Biochemist: The target is a TIGR00725 family protein from Aciduliprofundum: MFPIIGVIGGSTCEEEICKIAYRVGELIAKNNCILASGGLGGVMLHASKGAKDAGGLTIGILPYGKEEANPYIDIAIPTYYGMARNHLLVRSADVLIAIDGFVGTLSEISFALNEGKTVIALNSWKLEKEKITKGNYIEVSSPDEAVELALREIR

The starting minibinder is: SNFFDLFSEEFFDDFKKYVKAKLKEYLKSRGNSDDPDDDDDEEIDKLVDRIAKLFLDFEKEMAALYLDDGDDGDDFFDFS

Structure prediction before any mutation:
Amino acid sequence: MFPIIGVIGGSTCEEEICKIAYRVGELIAKNNCILASGGLGGVMLHASKGAKDAGGLTIGILPYGKEEANPYIDIAIPTYYGMARNHLLVRSADVLIAIDGFVGTLSEISFALNEGKTVIALNSWKLEKEKITKGNYIEVSSPDEAVELALREIR
Amino acid sequence: SNFFDLFSEEFFDDFKKYVKAKLKEYLKSRGNSDDPDDDDDEEIDKLVDRIAKLFLDFEKEMAALYLDDGDDGDDFFDFS
């Protein structure tokens, strides 16, 4: 069985966040999980690079054509649904790790929770726990903790 | 070909072949074995089918969202 860990985050990132994304990707690959993302820049790019550098397999679920994929995507899936493709990303993943991000990331978090998924938040949104009635939103402080919890959710 | 043909039966057959080829490359690069065995092929086929089903189900949902509102649909979803 090939578990899929989804990574969601902004299409740009500050250096510190980019390093965090890279480490998450590296750890996903080292634990024999497939990394799936929106296939673009920023968090998506750096997590994909980390996974590739560790010998992992990466999936990019793209808003349009394959040519938009960052260089570290092994399986590029063109959808031509723009932002709506994030629903396919969420449903493809056994668990998601949200890294930093803005309102686009918040939209993905919200959809994932409503689908009953677990979202592990690393340097991402703070949410009022009382309003989360579906799924599971777990805040963590390190890439190692994020991937460790993700592996527990898959088992 | 046009945008609609992207999600045809032929597309999904090609998609499965594409994913399968990538998974076989991946397993070769991580293993010490030169030959994937029958157990690897079965696990590859299961993952290929899982991804393809997710994509197909997504396409059905998107089609239902745009075409299943009880109108003719031909006036509403003109992308030409």

Structural biologist: All structures and mutation effects here are computed predictions, not measurements.

Biochemist: What happens with asparagine in place of the binder's Tyr18 and valine in place of Met62?

Structural biologist: Tyr18 hydrogen-bonds to the target backbone at Asp74 and Ala76 and rests on Ile75; Met62 touches target Tyr81. Predicted affinity falls, so the starting design remains the running best. Val62 still meets Tyr81, but Asn18 has no lasting contact, probably because it is too short.

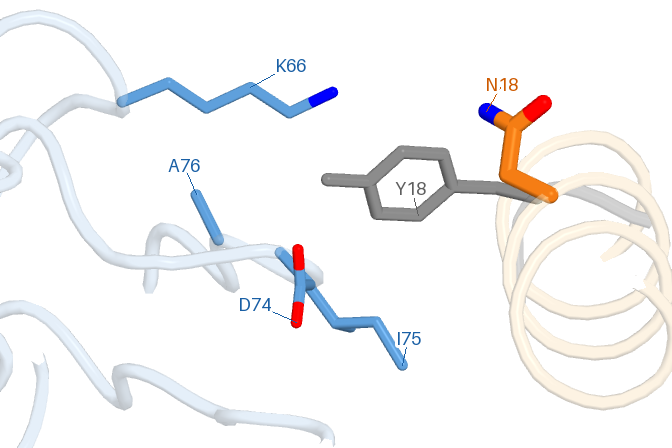
Asparagine (orange) in place of Tyr18 (gray), with target Asp74, Ile75 and Ala76 in blue. The close-ups each come from a single predicted structure, whose polar contacts are dashed; a bond that most other predictions lack is treated as absent in the text.

Biochemist: And tyrosine in place of Phe3, with tryptophan in place of Tyr26?

Structural biologist: Phe3 touches target Tyr80, and Tyr26 lies against target Gly56 and Leu57. Predicted affinity rises, making this mutant the running best. Tyr3 has no stable partner, while Trp26 keeps the old contacts and adds target Phe2, Ile34 and a hydrogen bond to Gly55's backbone. The larger ring plausibly covers this hydrophobic patch better, though neither mutation is tested alone.

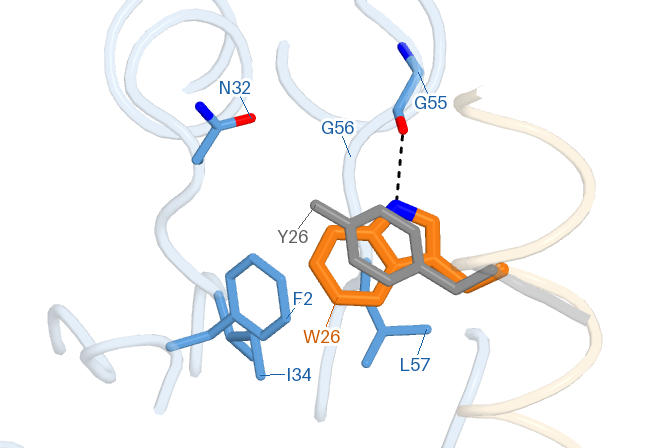
Tryptophan in place of Tyr26, with target Phe2, Ile34, Gly55 and Leu57.

Biochemist: What about tyrosine in place of Lys46, tryptophan in place of Phe58 and methionine in place of Phe76?

Structural biologist: Lys46 touches target Met1; Phe58 nestles among target Thr79, Tyr81, Ala84, Arg85 and Leu88; Phe76 has no partner. This mutant is expected to be a weaker binder. Only position 58 changes partners, gaining target His87 but losing Ala84 and Arg85, so tryptophan may fit that hollow poorly.

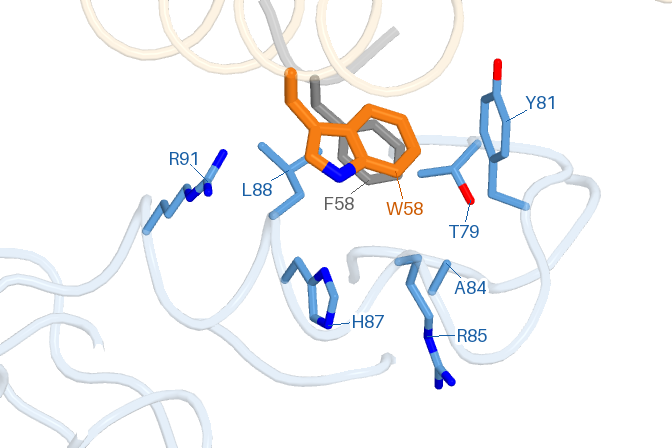
Tryptophan in place of Phe58, with target Tyr81, Ala84, Arg85 and His87.

Biochemist: Suppose we put arginine in place of Leu6, phenylalanine in place of Leu47 and tyrosine in place of Phe55?

Structural biologist: Leu6 has no lasting contact, Leu47 grazes target Phe2, Ile4 and Ile34, and Phe55 rests on target Ile77 and Leu88. By the model, this mutant is more likely to bind, and it becomes the running best. Arg6 only brushes target Tyr81. Phe47 settles against the residues leucine grazed, and Tyr55 trades Leu88 for a hydrogen bond to target Pro78's backbone. Fuller packing, the new bond or both could explain the gain.

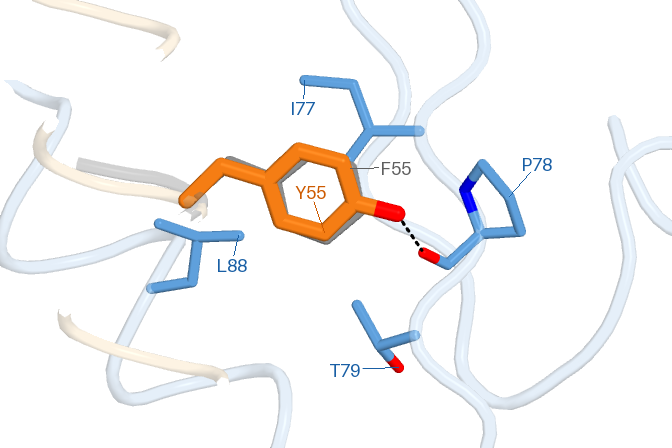
Tyrosine in place of Phe55, with target Ile77, Pro78 and Leu88.

Biochemist: How about tryptophan in place of Phe15, arginine in place of Ser29 and threonine in place of Glu61?

Structural biologist: Phe15 touches target Ile77, Ser29 has no partner, and Glu61 forms a salt bridge with target Arg91. Predicted affinity falls. Trp15 keeps its contact, but Thr61 loses the bridge. Arg29 bonds to the target backbone at Gly55 and Gly56, close to positively charged Lys52. Poorer charge pairing may be responsible.

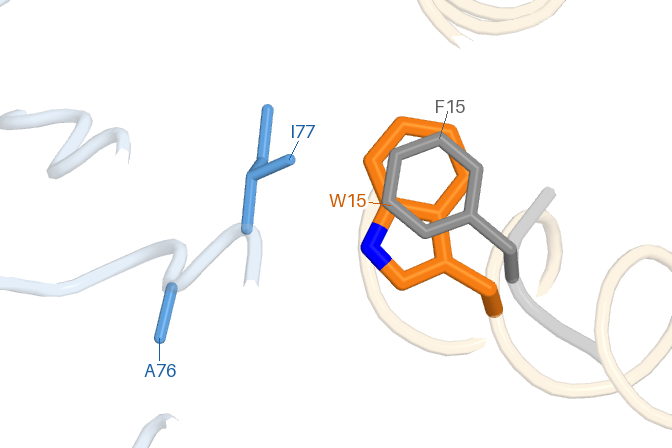
Tryptophan in place of Phe15, with target Ala76 and Ile77.

Biochemist: And lysine in place of Arg6, isoleucine in place of Tyr55 and leucine in place of Ala63?

Structural biologist: Arg6 and Ala63 skim target Tyr81, while Tyr55 engages target Ile77 and Pro78. A weaker binder is expected. Lys6 and Leu63 make little or no contact. Ile55 meets target Ile77 and Leu88 but lacks a hydroxyl for the Pro78 bond, a likely cost.

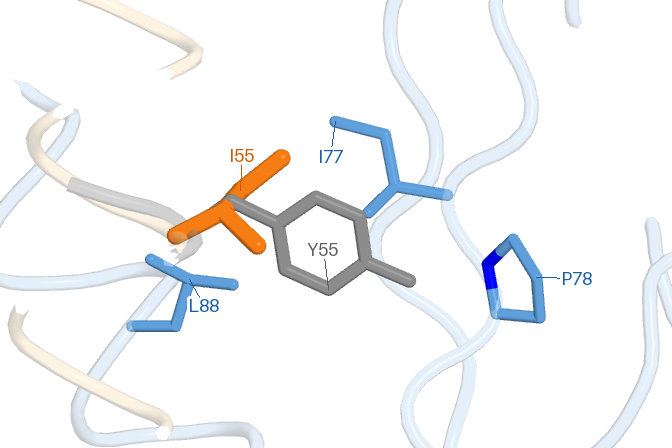
Isoleucine in place of Tyr55, with target Ile77, Pro78 and Leu88.

Biochemist: What does valine do in place of both Leu23 and Leu27?

Structural biologist: Both leucines lean on target Phe2. Predicted affinity is about unchanged, and the running best stands. Val27 keeps that contact, while Val23 only grazes target Leu57 and Ile75. New contacts, including binder Glu43 against Phe2, may compensate.

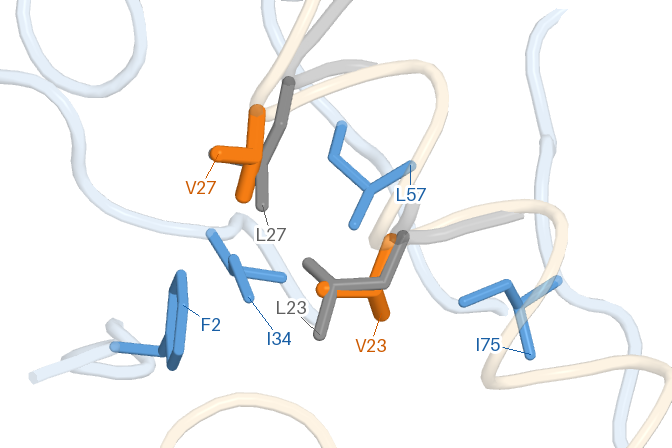
Valines in place of Leu23 and Leu27, with target Phe2, Leu57 and Ile75.

Biochemist: What about arginine in place of Lys22, serine in place of Phe47 and valine in place of Leu54?

Structural biologist: Lys22 touches target Asp74 and Ile75; Phe47 covers target Phe2, Ile4 and Ile34; Leu54 meets target Arg91 and Ser92. Predicted affinity falls sharply. Arg22 and Ser47 bond to the backbones of Asp74 and Phe2 respectively, and Val54 swaps Ser92 for target Leu88. The new bonds probably cannot repay the loss of the ring's hydrophobic packing.

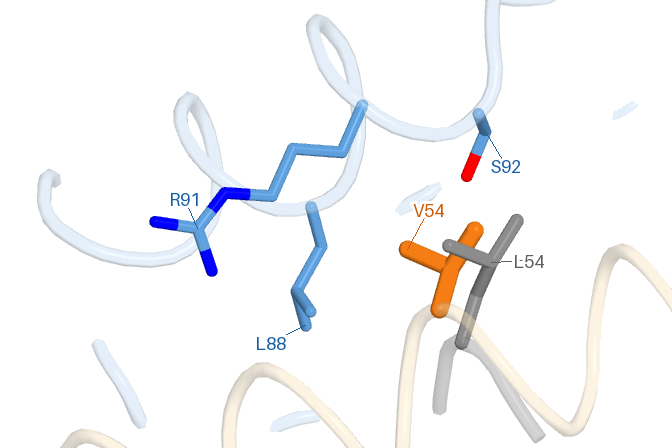
Valine in place of Leu54, with target Leu88, Arg91 and Ser92.

Biochemist: And glutamine in place of Tyr18, arginine in place of Trp26 and leucine in place of Phe47?

Structural biologist: Tyr18 holds the target backbone, and the other two rings share target Phe2 and Ile34. This mutant is far less likely to bind, by the model. Gln18 merely brushes target Lys66, and Leu47 misses target Ile4. Arg26 forms a salt bridge with target Asp74 but sits beside the like charge of Lys52. Losing so much aromatic packing likely outweighs the bridge.

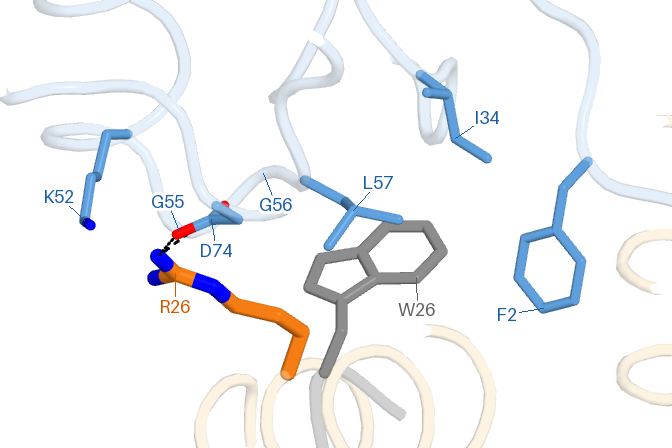
Arginine in place of Trp26, with target Phe2, Lys52 and Asp74.

Biochemist: What follows from phenylalanine in place of Tyr18, tyrosine in place of Phe47 and arginine in place of Leu54?

Structural biologist: Tyr18 bonds to target Asp74 and Ala76, Phe47 covers the target's Phe2 patch, and Leu54 touches target Arg91 and Ser92. Predicted affinity falls. Phe18 keeps target Ile75 but forfeits the bonds. Tyr47 bonds to Phe2's backbone but leaves target Ile4; Arg54 bonds to Ser92's backbone but leaves Arg91. Any of these losses could matter.

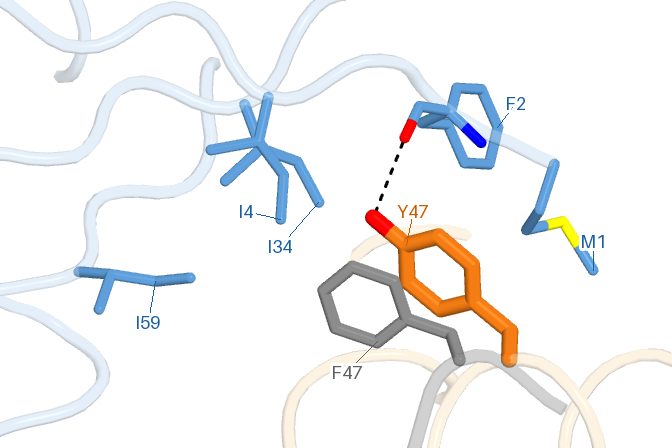
Tyrosine in place of Phe47, with target Met1, Phe2, Ile4 and Ile34.

Biochemist: How about arginine in place of Ser29 and alanine in place of Lys46?

Structural biologist: Neither has a lasting contact in the running best. The mutant is about as likely to bind, by the model, and is not kept. Ala46 has no partner, and Arg29 approaches target Lys52, apparently at little cost.

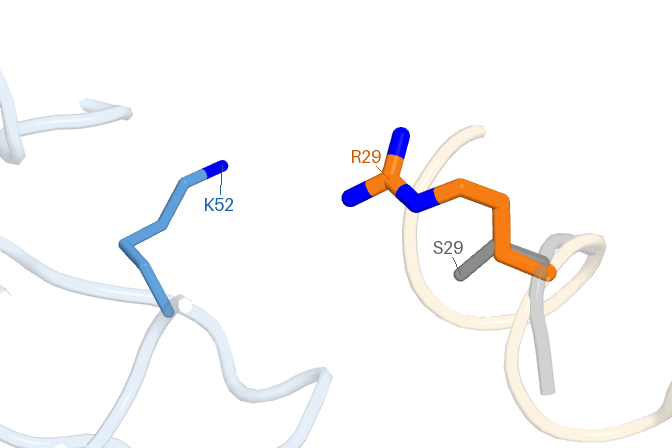
Arginine in place of Ser29, with target Lys52.

Biochemist: And tyrosine in place of Phe47, asparagine in place of Glu61 and proline in place of Ala63?

Structural biologist: Phe47 sits on the target's Phe2 patch, Glu61 pairs with target Arg91, and Ala63 skims target Tyr81. This is expected to be a much weaker binder. Tyr47 again leaves target Ile4, the salt bridge disappears, and binder Arg50 loses its bond to target Ser92. Proline may also distort the binder's second helix.

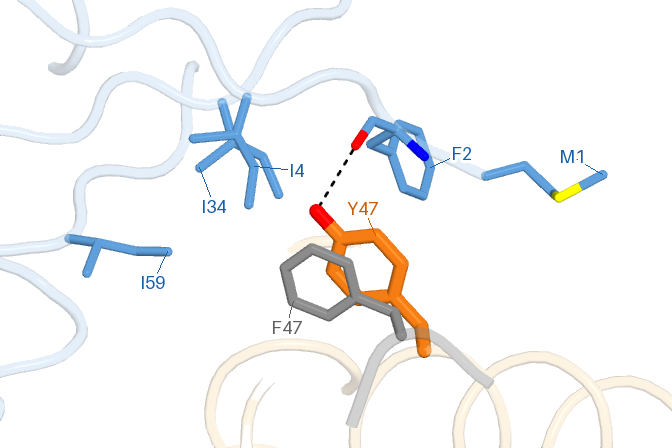
Tyrosine in place of Phe47, with target Phe2, Ile4 and Ile34.

Biochemist: What of valine in place of Phe15, histidine in place of Arg50 and tryptophan in place of Met62?

Structural biologist: Phe15 touches target Ile77, Arg50 bonds to target Ser92 and pairs with Asp94, and Met62 meets target Tyr81. By the model, binding is less likely. Trp62 adds target Ala84, but the shorter Val15 and His50 lose their partners, which probably costs more.

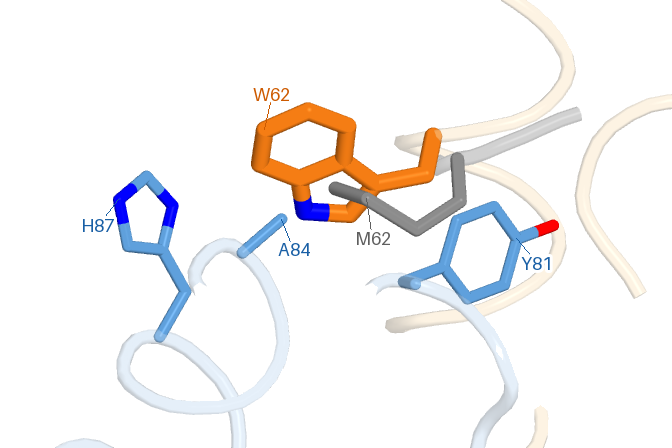
Tryptophan in place of Met62, with target Tyr81 and Ala84.

Biochemist: Suppose we put valine in place of Leu23 and isoleucine in place of Arg30?

Structural biologist: Leu23 touches target Phe2, and Arg30 hydrogen-bonds to target Asn32. Predicted affinity hardly moves, so the running best stays. Val23 retains its contact, while Ile30 only grazes target Asn32 and Gly55, suggesting that bond is dispensable.

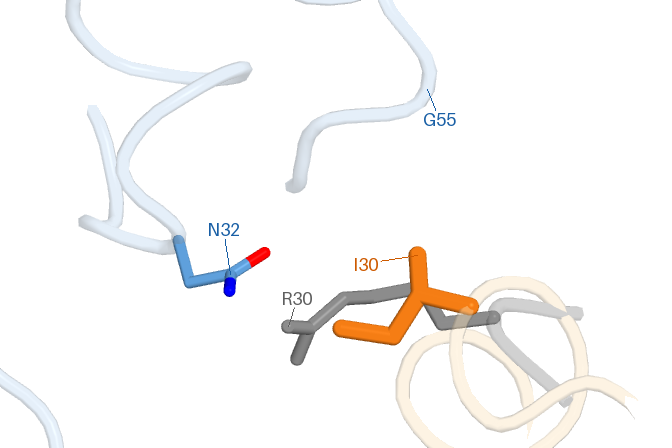
Isoleucine in place of Arg30, with target Asn32 and Gly55.

Biochemist: And arginine in place of Ser29, with valine in place of Ile44?

Structural biologist: Ser29 has no partner, and Ile44 rests on target Phe2. An about equally strong binder is expected, and neither mutation is kept. Arg29 finds no stable contact, and Val44 still reaches Phe2, so the smaller side chain seems sufficient.

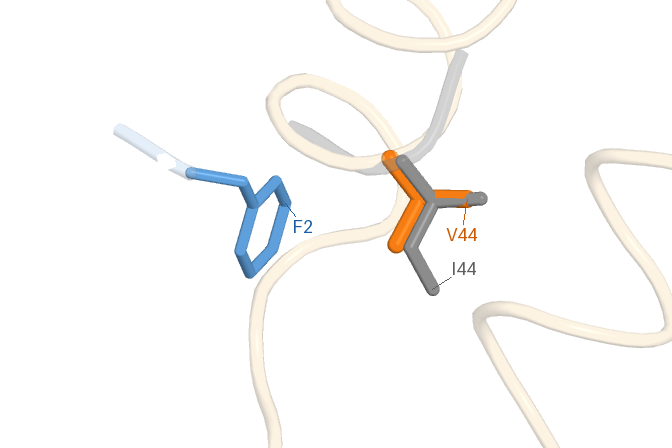
Valine in place of Ile44, with target Phe2.

Biochemist: What about aspartate in place of Leu27 and leucine in place of Glu43?

Structural biologist: They touch target Phe2 and Met1, respectively. Predicted affinity stays roughly level, leaving the running best unchanged. Asp27 scarcely reaches Phe2, but Leu43 now lies against it, perhaps replacing the lost hydrophobic contact.

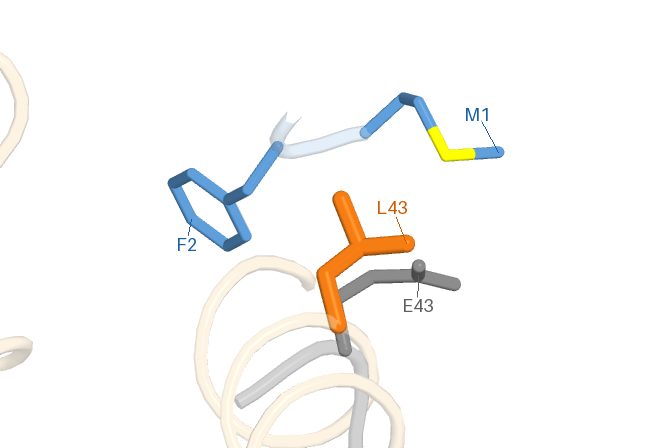
Leucine in place of Glu43, with target Met1 and Phe2.

Biochemist: And phenylalanine in place of Leu23, valine in place of Phe47 and threonine in place of Phe58?

Structural biologist: Leu23 and Phe47 meet the target's Phe2 patch, and Phe58 fills the hollow between target Thr79 and Leu88. Predicted affinity falls steeply. Phe23 adds target Ile34, Leu57 and Ile75, but Val47 keeps only Phe2, and Thr58 only target Tyr81. The added ring apparently cannot replace the two removed.

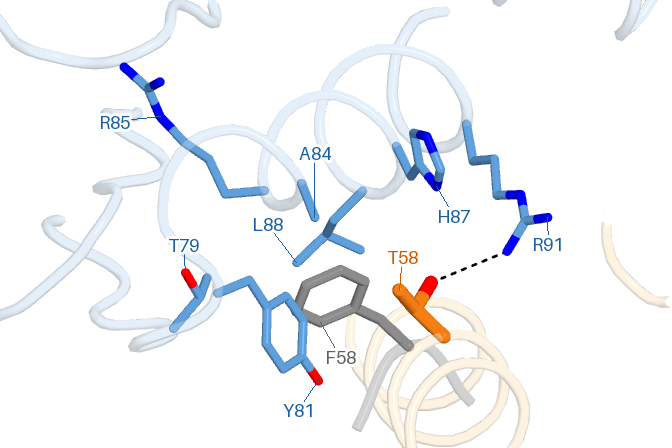
Threonine in place of Phe58, with target Thr79, Tyr81, Ala84 and Leu88.

Biochemist: Which design is best overall?

Structural biologist: The fourth mutant, carrying Tyr3, Arg6, Trp26, Phe47 and Tyr55, is expected to be a far stronger binder than the start, and its interface is confidently predicted: SNYFDRFSEEFFDDFKKYVKAKLKEWLKSRGNSDDPDDDDDEEIDKFVDRIAKLYLDFEKEMAALYLDDGDDGDDFFDFS

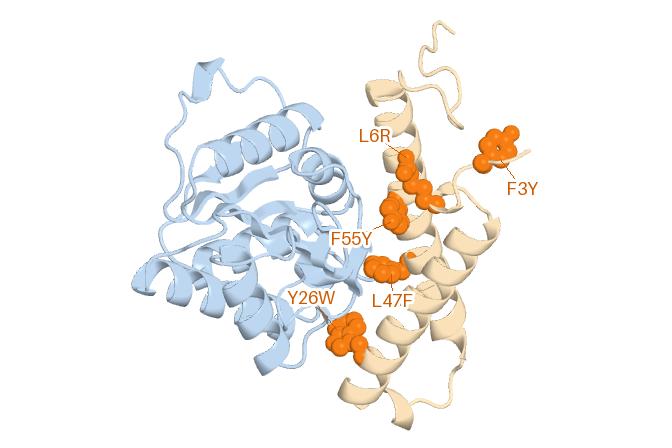
The final complex, with the target pale blue, the binder pale orange and side chains that differ from the start as orange spheres.

Biochemist: So what does this target want from a binder?

Structural biologist: The predictions favor aromatic rings fitted to its hydrophobic surfaces: binder Trp26 and Phe47 around target Phe2 and Ile34, binder Phe58 beside target Tyr81 and Leu88, and binder Phe15 on target Ile77. They favor tyrosine at binder positions 18 and 55, where a hydroxyl can reach the target backbone, and salt bridges from binder Arg50 and Glu61 to target Asp94 and Arg91. Since the mutations come in groups, each assignment is an inference.

Binder positions 23, 27, 29, 30, 43, 44 and 46 appear more tolerant. The predictions argue against shrinking the key rings, breaking those salt bridges or putting proline in the second helix. Nor is bigger always favored: mutants with tryptophan at binder position 15 or 58, or tyrosine at 47, all have lower predicted affinity.